The target is an AsnC-family transcriptional regulator from Thermoprotei, or possibly one domain of it: MVEAFVFINTDIGAEDEVLEALTKMPEVKEAMIVYGPYDLVVRIATDTTENLRKIVSDKIRRMQKIRSTTTLIIAKSIIK

The starting binder is a nanobody, numbered sequentially along its chain: QVQLQESGGGLVQAGGSLRLSCAASGNTDNIYLMGWYRQAPGKEREFVASILSDGSIYYADSVKGRFTISRDNAKNTVYLQMNSLKPEDTAVYYCAVWQADYSGGLRLFIYWGQGTQVTVSS

The two are predicted to dock like this:
Amino acid sequence: MVEAFVFINTDIGAEDEVLEALTKMPEVKEAMIVYGPYDLVVRIATDTTENLRKIVSDKIRRMQKIRSTTTLIIAKSIIK
Amino acid sequence: QVQLQESGGGLVQAGGSLRLSCAASGNTDNIYLMGWYRQAPGKEREFVASILSDGSIYYADSVKGRFTISRDNAKNTVYLQMNSLKPEDTAVYYCAVWQADYSGGLRLFIYWGQGTQVTVSS
Repeated sequence: MVEAFVFINTDIGAEDEVLEALTKMPEVKEAMIVYGPYDLVVRIATDTTENLRKIVSDKIRRMQKIRSTTTLIIAKSIIK
Repeated sequence: QVQLQESGGGLVQAGGSLRLSCAASGNTDNIYLMGWYRQAPGKEREFVASILSDGSIYYADSVKGRFTISRDNAKNTVYLQMNSLKPEDTAVYYCAVWQADYSGGLRLFIYWGQGTQVTVSS
């Protein structure tokens, strides 16, 4: 399993709309509206890196109100 | 933690109907939405329907007009009424809940059920 955080900036006022759309994607495990330089942070899990890139390019970036995405693939994690 | 238990799957002839149920238990505070997804053999899991806490309802295009989602808030149970079933609807159907945490902004977490098999024979 490959996991990544995707950092998203949206059009002004579109955060809730994008958040709702993300819930329709089974690969999305966690989604957040945040304060700071990004509008949303999304945790995605896929079976391969190829599928992860495809999800970002073909589904997330195609949302009309997303202005940018930045993807960080998780190398190691600790969850308590 | 939310625990989900699906029921109502089975074998049905094309044109028939089934009703799926999913009961949520455990910590059911702040449920943002409840929904149904499905995974056919050899295919990726896909969205089917969702019902949000504010009552908003969404369907995938492939099921619109044939499936109806509803919710019993007192029982924390979501239902999927599936009518006019087609062989293409054959899949494992998964219930899911998105639970909200408002402590630092808005954070949504998904919890999955174990799935129930629906088989539609031609």

The site comprises a helix bearing target Leu19, Glu20, Thr23 and Lys24, a loop through Pro26, and a strand from Lys29 to Ile33. The nanobody's CDR3 hydrogen-bonds to this strand, backbone to backbone, while CDR1, CDR2 and the framework meet the helix and loop. All structures and binding outcomes described here are computational predictions rather than measurements. Each variant is built on, and compared with, the best design so far, termed the template.

The first variant, combining Arg107Pro and Ile110Leu in CDR3, is predicted to be affinity-reducing. Arg107 forms a salt bridge with target Glu30 and lies against Met32, whereas proline retains only the Met32 contact. Leu110 keeps its backbone hydrogen bond to target Lys29 but no longer packs against it. Nearby, binder Leu106 loses its backbone bond to target Ile33 and trades contact with Leu19 for Met32. The strand pairing appears disturbed, though neither substitution can be singled out.

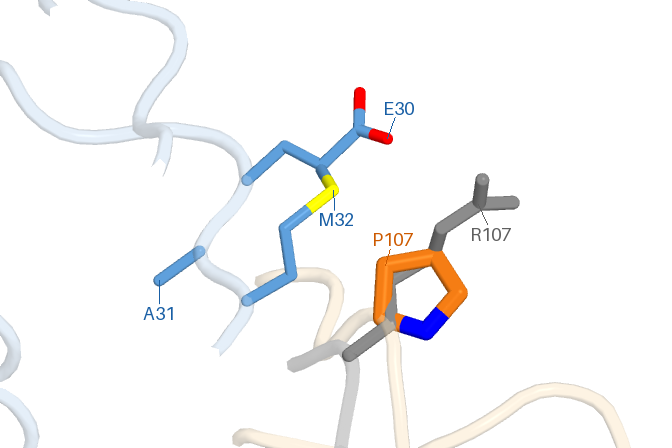
Arg107Pro beside target Glu30, Ala31 and Met32, with the old side chain in gray, the new in orange and target residues in blue. Each close-up shows one of several predicted models, with close polar atoms joined by dashes; the discussion ignores those that don't recur across predictions.

Tyr32Arg, in CDR1, is predicted to destabilize the complex greatly. Tyr32 only grazes target Leu19, Glu20 and Thr23, yet with arginine no reliable binding mode emerges, despite the nearby acid. Such marginal contacts do not account for so large an effect.

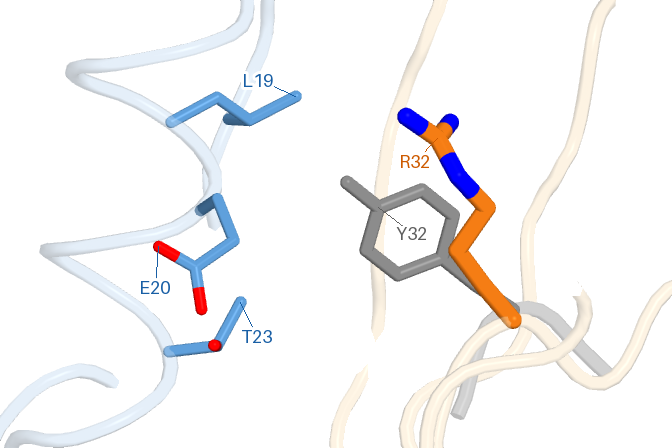
Tyr32Arg with target Leu19, Glu20 and Thr23.

For the Leu108Ile variant, predicted affinity falls steeply. Leu108, in CDR3, rests on target Leu19 and makes a backbone hydrogen bond with Ala31, while the isoleucine variant cannot be docked with confidence. As the two residues are isomers, shape is the likely cause: a branch next to the backbone may fit poorly where the strand meets the helix.

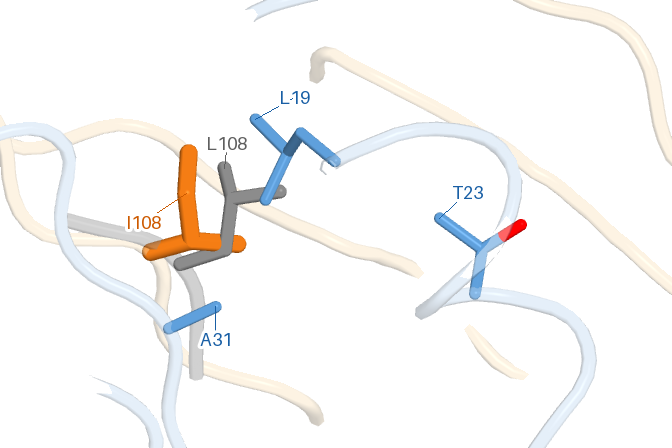
Leu108Ile with target Leu19, Thr23 and Ala31.

With Tyr32His and Leu108Ile together, modelled binding worsens sharply. The light touch of Tyr32 on the target helix and the contacts of Leu108 give way to an uncertain arrangement. Since Leu108Ile does this alone, the variant shows only that histidine fails to rescue it.

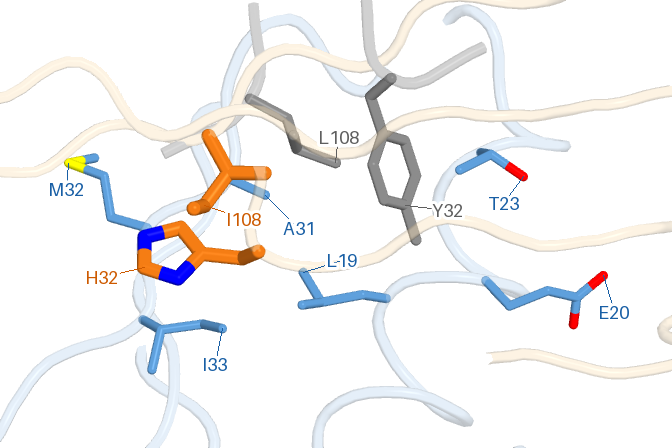
Leu108Ile and Tyr32His with target Leu19, Glu20, Thr23, Ala31, Met32 and Ile33.

Trp98Phe, in CDR3, is predicted to reduce affinity severely. Trp98 hydrogen-bonds to the backbone of target Thr23 and packs against Thr23, Val28, Lys29 and Glu30, bridging helix and strand. Phenylalanine is smaller and lacks the indole NH donor, which plausibly explains why no dependable complex is obtained.

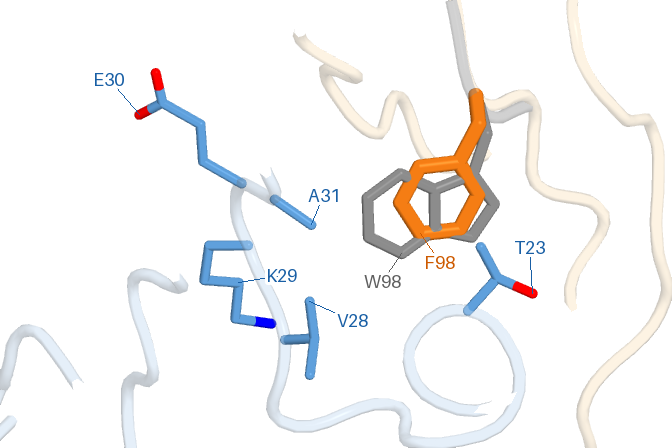
Trp98Phe with target Thr23, Val28, Lys29, Glu30 and Ala31.

The CDR2 substitution Asp54Ser is classed as affinity-neutral in the prediction. Neither residue makes lasting contact with the target, so the charge here appears to matter little. Binder Tyr58 and Arg107 lose some packing, on target Glu20 and Glu30 respectively, without evident cost. The starting design remains the template.

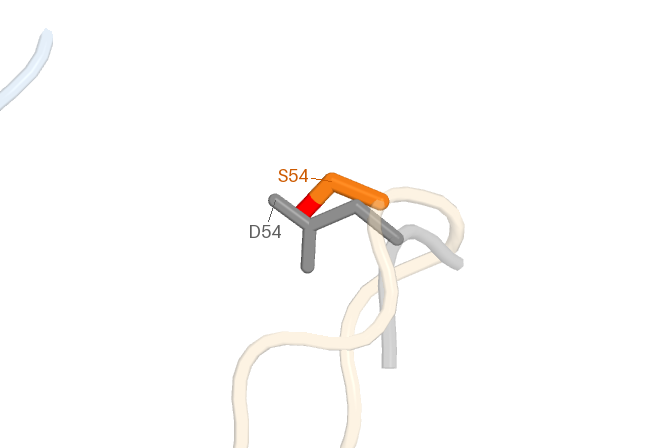
Asp54Ser, with no target residue close enough to be drawn.

The computed outcome of Ile110Tyr is a strong destabilization of the complex. Ile110 engages target Lys29 through both backbone and side chain, whereas tyrosine leaves the binder without a credible placement. A compact, β-branched residue favors an extended backbone, and a long aromatic one may be hard to accommodate at this end of the strand.

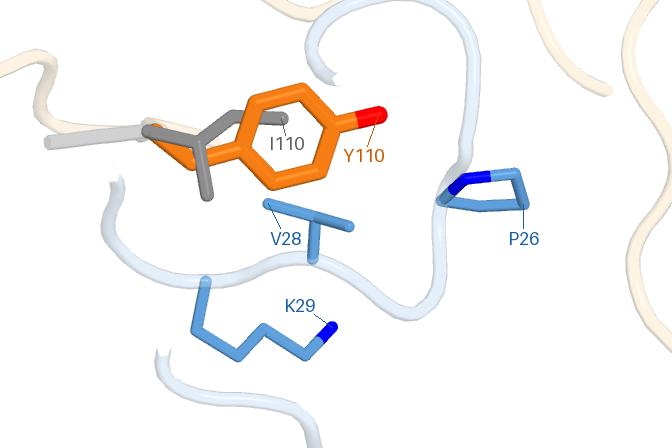
Ile110Tyr with target Pro26, Val28 and Lys29.

For Arg107Gln, expected affinity drops far below that of the template. Glutamine is polar but uncharged and cannot reproduce the salt bridge from Arg107 to target Glu30, and no well-defined complex results. The charge pair probably matters, although its loss does not explain why the earlier proline-containing variant suffers less.

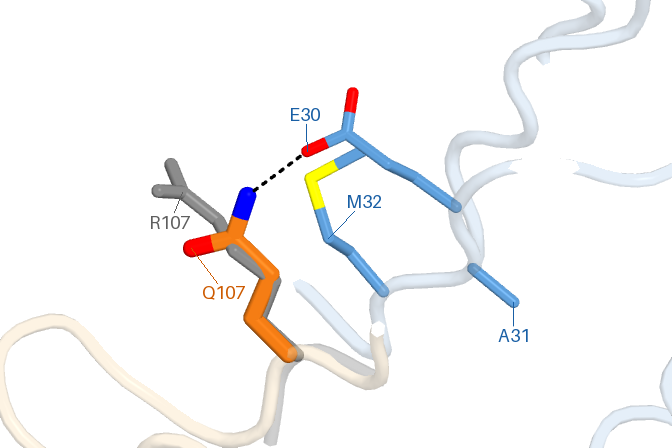
Arg107Gln with target Glu30, Ala31 and Met32.

Predicted binding with Ser56Arg, in CDR2, improves. Ser56 has no stable contact with the target, but the long, positively charged arginine reaches Glu20 on the helix and forms a salt bridge. This new pairing appears to outweigh the packing that binder Tyr58 loses on the same glutamate. The variant becomes the template.

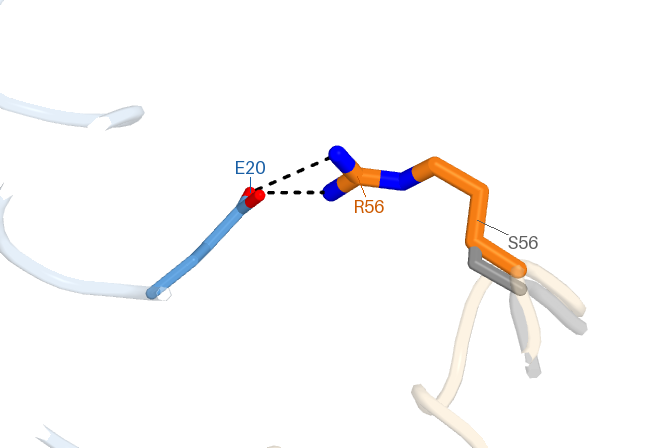
Ser56Arg with target Glu20.

Tyr32Trp with Tyr58Phe, compared with this template, is predicted to reduce affinity. Tryptophan packs on target Leu19 and Glu20, which Tyr32 only brushes. In CDR2, Phe58 still lies against target Lys24 but lacks the hydroxyl through which Tyr58 now hydrogen-bonds to Glu20. Binder Trp98 also loses its hydrogen bond to target Thr23, and Leu106 its contact with Leu19. The added packing seems not to repay these losses, though the two substitutions cannot be separated.

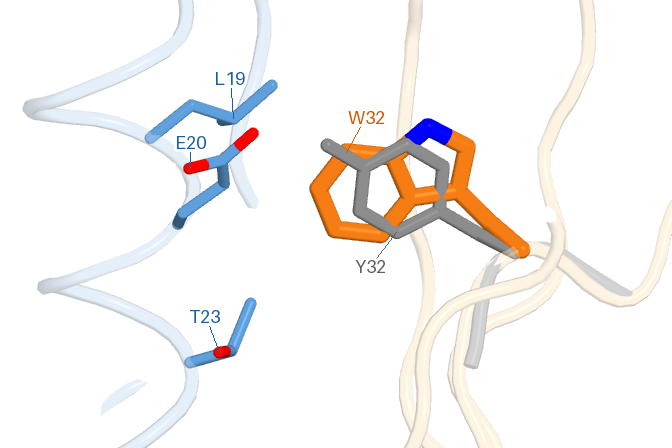
Tyr32Trp with target Leu19, Glu20 and Thr23.

Phe109Ile, in CDR3, is predicted to be affinity-enhancing. Both residues pack against target Glu30, so the contacts offer no explanation. One possibility is that β-branched isoleucine steadies the extended backbone between binder residues 108 and 110, both of which bond to the target strand. Ile109 joins Arg56 in the template.

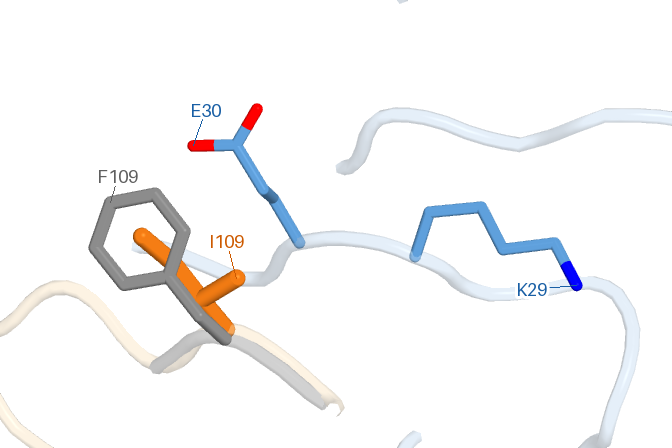
Phe109Ile with target Lys29 and Glu30.

Ile110Leu, now made alone, greatly destabilizes the modelled complex. Leucine keeps both the backbone hydrogen bond and the packing that isoleucine makes with target Lys29, so the penalty is not apparent from the contacts. As with tyrosine, the loss of β-branching may be responsible.

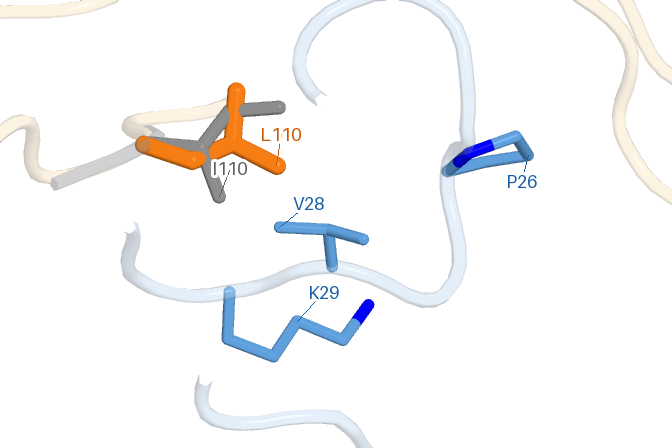
Ile110Leu with target Pro26, Val28 and Lys29.

For the Ile110Trp variant, computed affinity falls markedly. In place of the close pairing of Ile110 with target Lys29, there is no trustworthy bound structure. Bulk may contribute, but leucine is also poorly tolerated, which suggests that the position requires the particular shape of isoleucine.

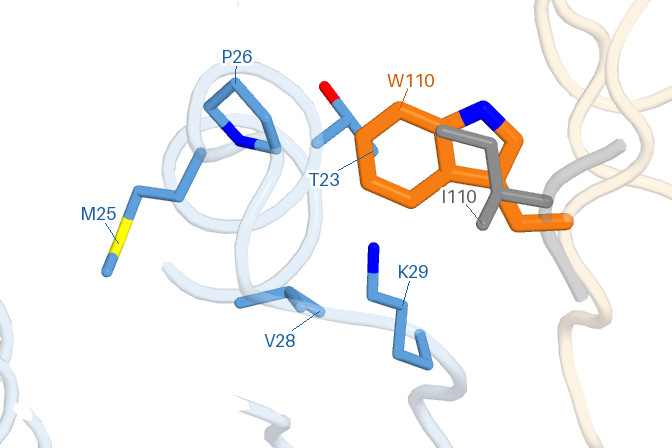
Ile110Trp with target Thr23, Met25, Pro26, Val28 and Lys29.

With Ser50Gln in CDR2 and Leu106Val in CDR3, binding is predicted to improve. Ser50 makes no persistent contact, whereas the longer glutamine hydrogen-bonds to target Thr23 and packs on Lys24. Valine gives up leucine's packing on target Ile33 but preserves the backbone bond to it and the hydrophobic contact with Leu19. Either substitution, or both, may supply the gain, and both enter the template.

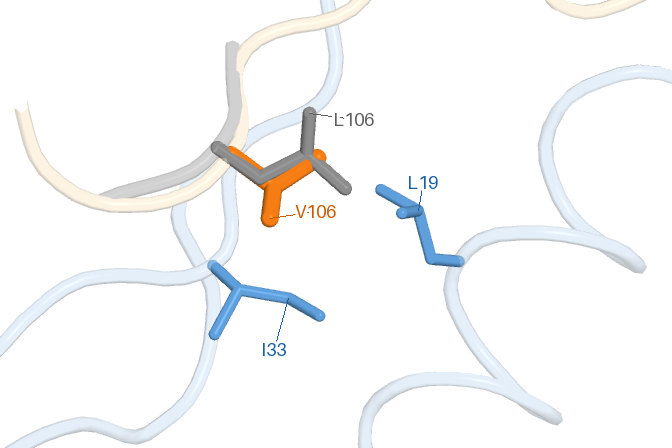
Leu106Val with target Leu19 and Ile33.

Leu33Val with Val106Asp is expected to reduce affinity substantially. In CDR1, valine touches target Thr23 just as Leu33 does. Asp106 keeps the backbone bond to target Ile33 and packs against it, but loses Leu19 and brings a negative charge close to target Asp16. Repulsion and the lost hydrophobic contact are the likeliest causes, although a contribution from Leu33Val cannot be excluded.

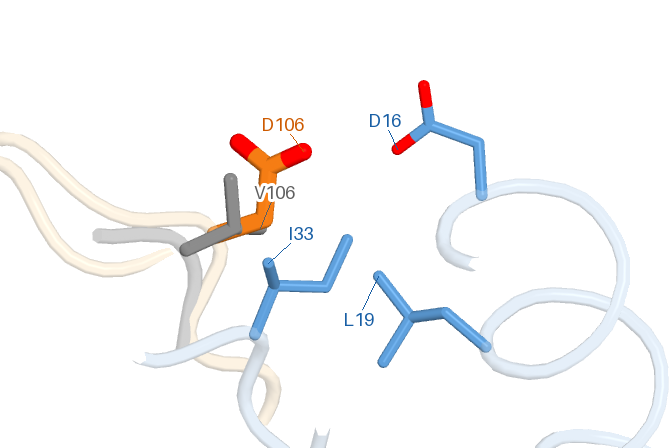
Val106Asp with target Asp16, Leu19 and Ile33.

Trp98Phe, repeated on the current template, is classed as affinity-reducing in the prediction. A complex is obtained this time, showing phenylalanine against target Thr23 but without tryptophan's hydrogen bond or its reach to Val28, Lys29 and Glu30. The penalty is milder than before, perhaps because the substitutions acquired since then help hold the binder in place.

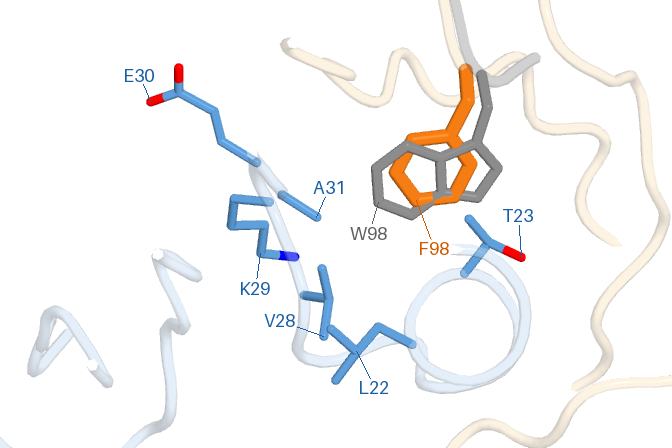
Trp98Phe with target Leu22, Thr23, Val28, Lys29, Glu30 and Ala31.

Gly104Asn with Arg107Leu, both in CDR3, is predicted to destabilize the complex. Gly104 skims target Tyr35, while asparagine finds no steady partner. Leu107 preserves the packing on target Met32 but forfeits the salt bridge to Glu30. That loss is common to every replacement of Arg107 and is a plausible cause, though removing a flexible glycine may also count.

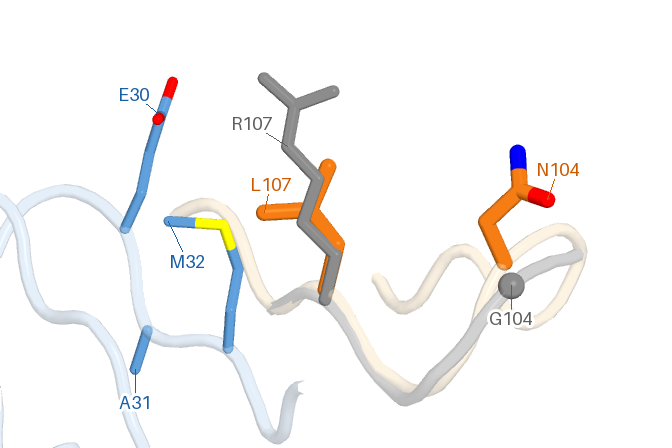
Arg107Leu and Gly104Asn with target Glu30, Ala31 and Met32.

The best design overall carries Ser50Gln, Ser56Arg, Leu106Val and Phe109Ile. It is predicted to bind far better than the starting nanobody, through a confidently modelled interface, and has the sequence: QVQLQESGGGLVQAGGSLRLSCAASGNTDNIYLMGWYRQAPGKEREFVAQILSDGRIYYADSVKGRFTISRDNAKNTVYLQMNSLKPEDTAVYYCAVWQADYSGGVRLIIYWGQGTQVTVSS

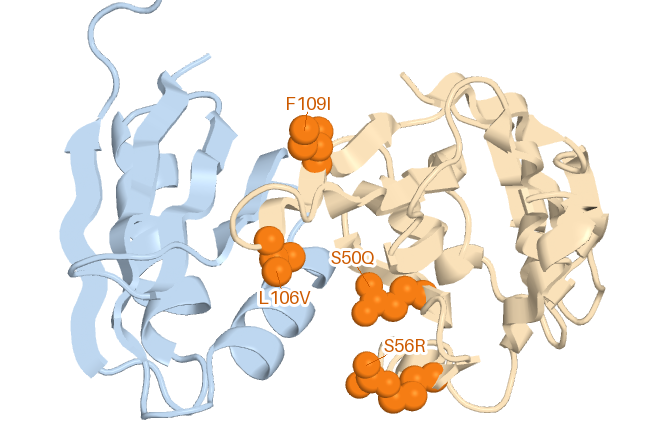
The final complex, with the target in pale blue, the binder in pale orange and side chains that differ from the start as orange spheres.

Taken together, the predictions favor a binder whose CDR3 pairs with the target strand, with backbone bonds from positions 106, 108 and 110 to target Ile33, Ala31 and Lys29. Along this stretch they favor a hydrophobic residue such as valine at 106 and leucine at 108, both against target Leu19, arginine at 107 opposite target Glu30, and isoleucine at 109 and 110. Tryptophan at 98 ties the strand to the helix. On the helix itself, the preferred partners are long or polar: arginine at 56 and tyrosine at 58 for target Glu20, and glutamine at 50 for Thr23 and Lys24, although the evidence for positions 50, 58 and 106 comes from paired substitutions. Framework Tyr37, Arg45, Phe47 and Trp112 complete the interface around target Thr23, Lys24 and Pro26, but are not varied here.

The predictions disfavor a smaller ring at 98, an uncharged residue at 107, aromatic side chains at 110, arginine at 32 and, probably, an acid at 106 near target Asp16. Even exchanging leucine and isoleucine at 108 or 110 is costly. This target appears to reward a binder that preserves the close fit along the strand and adds complementary contacts to the helix from positions that previously fell short of it.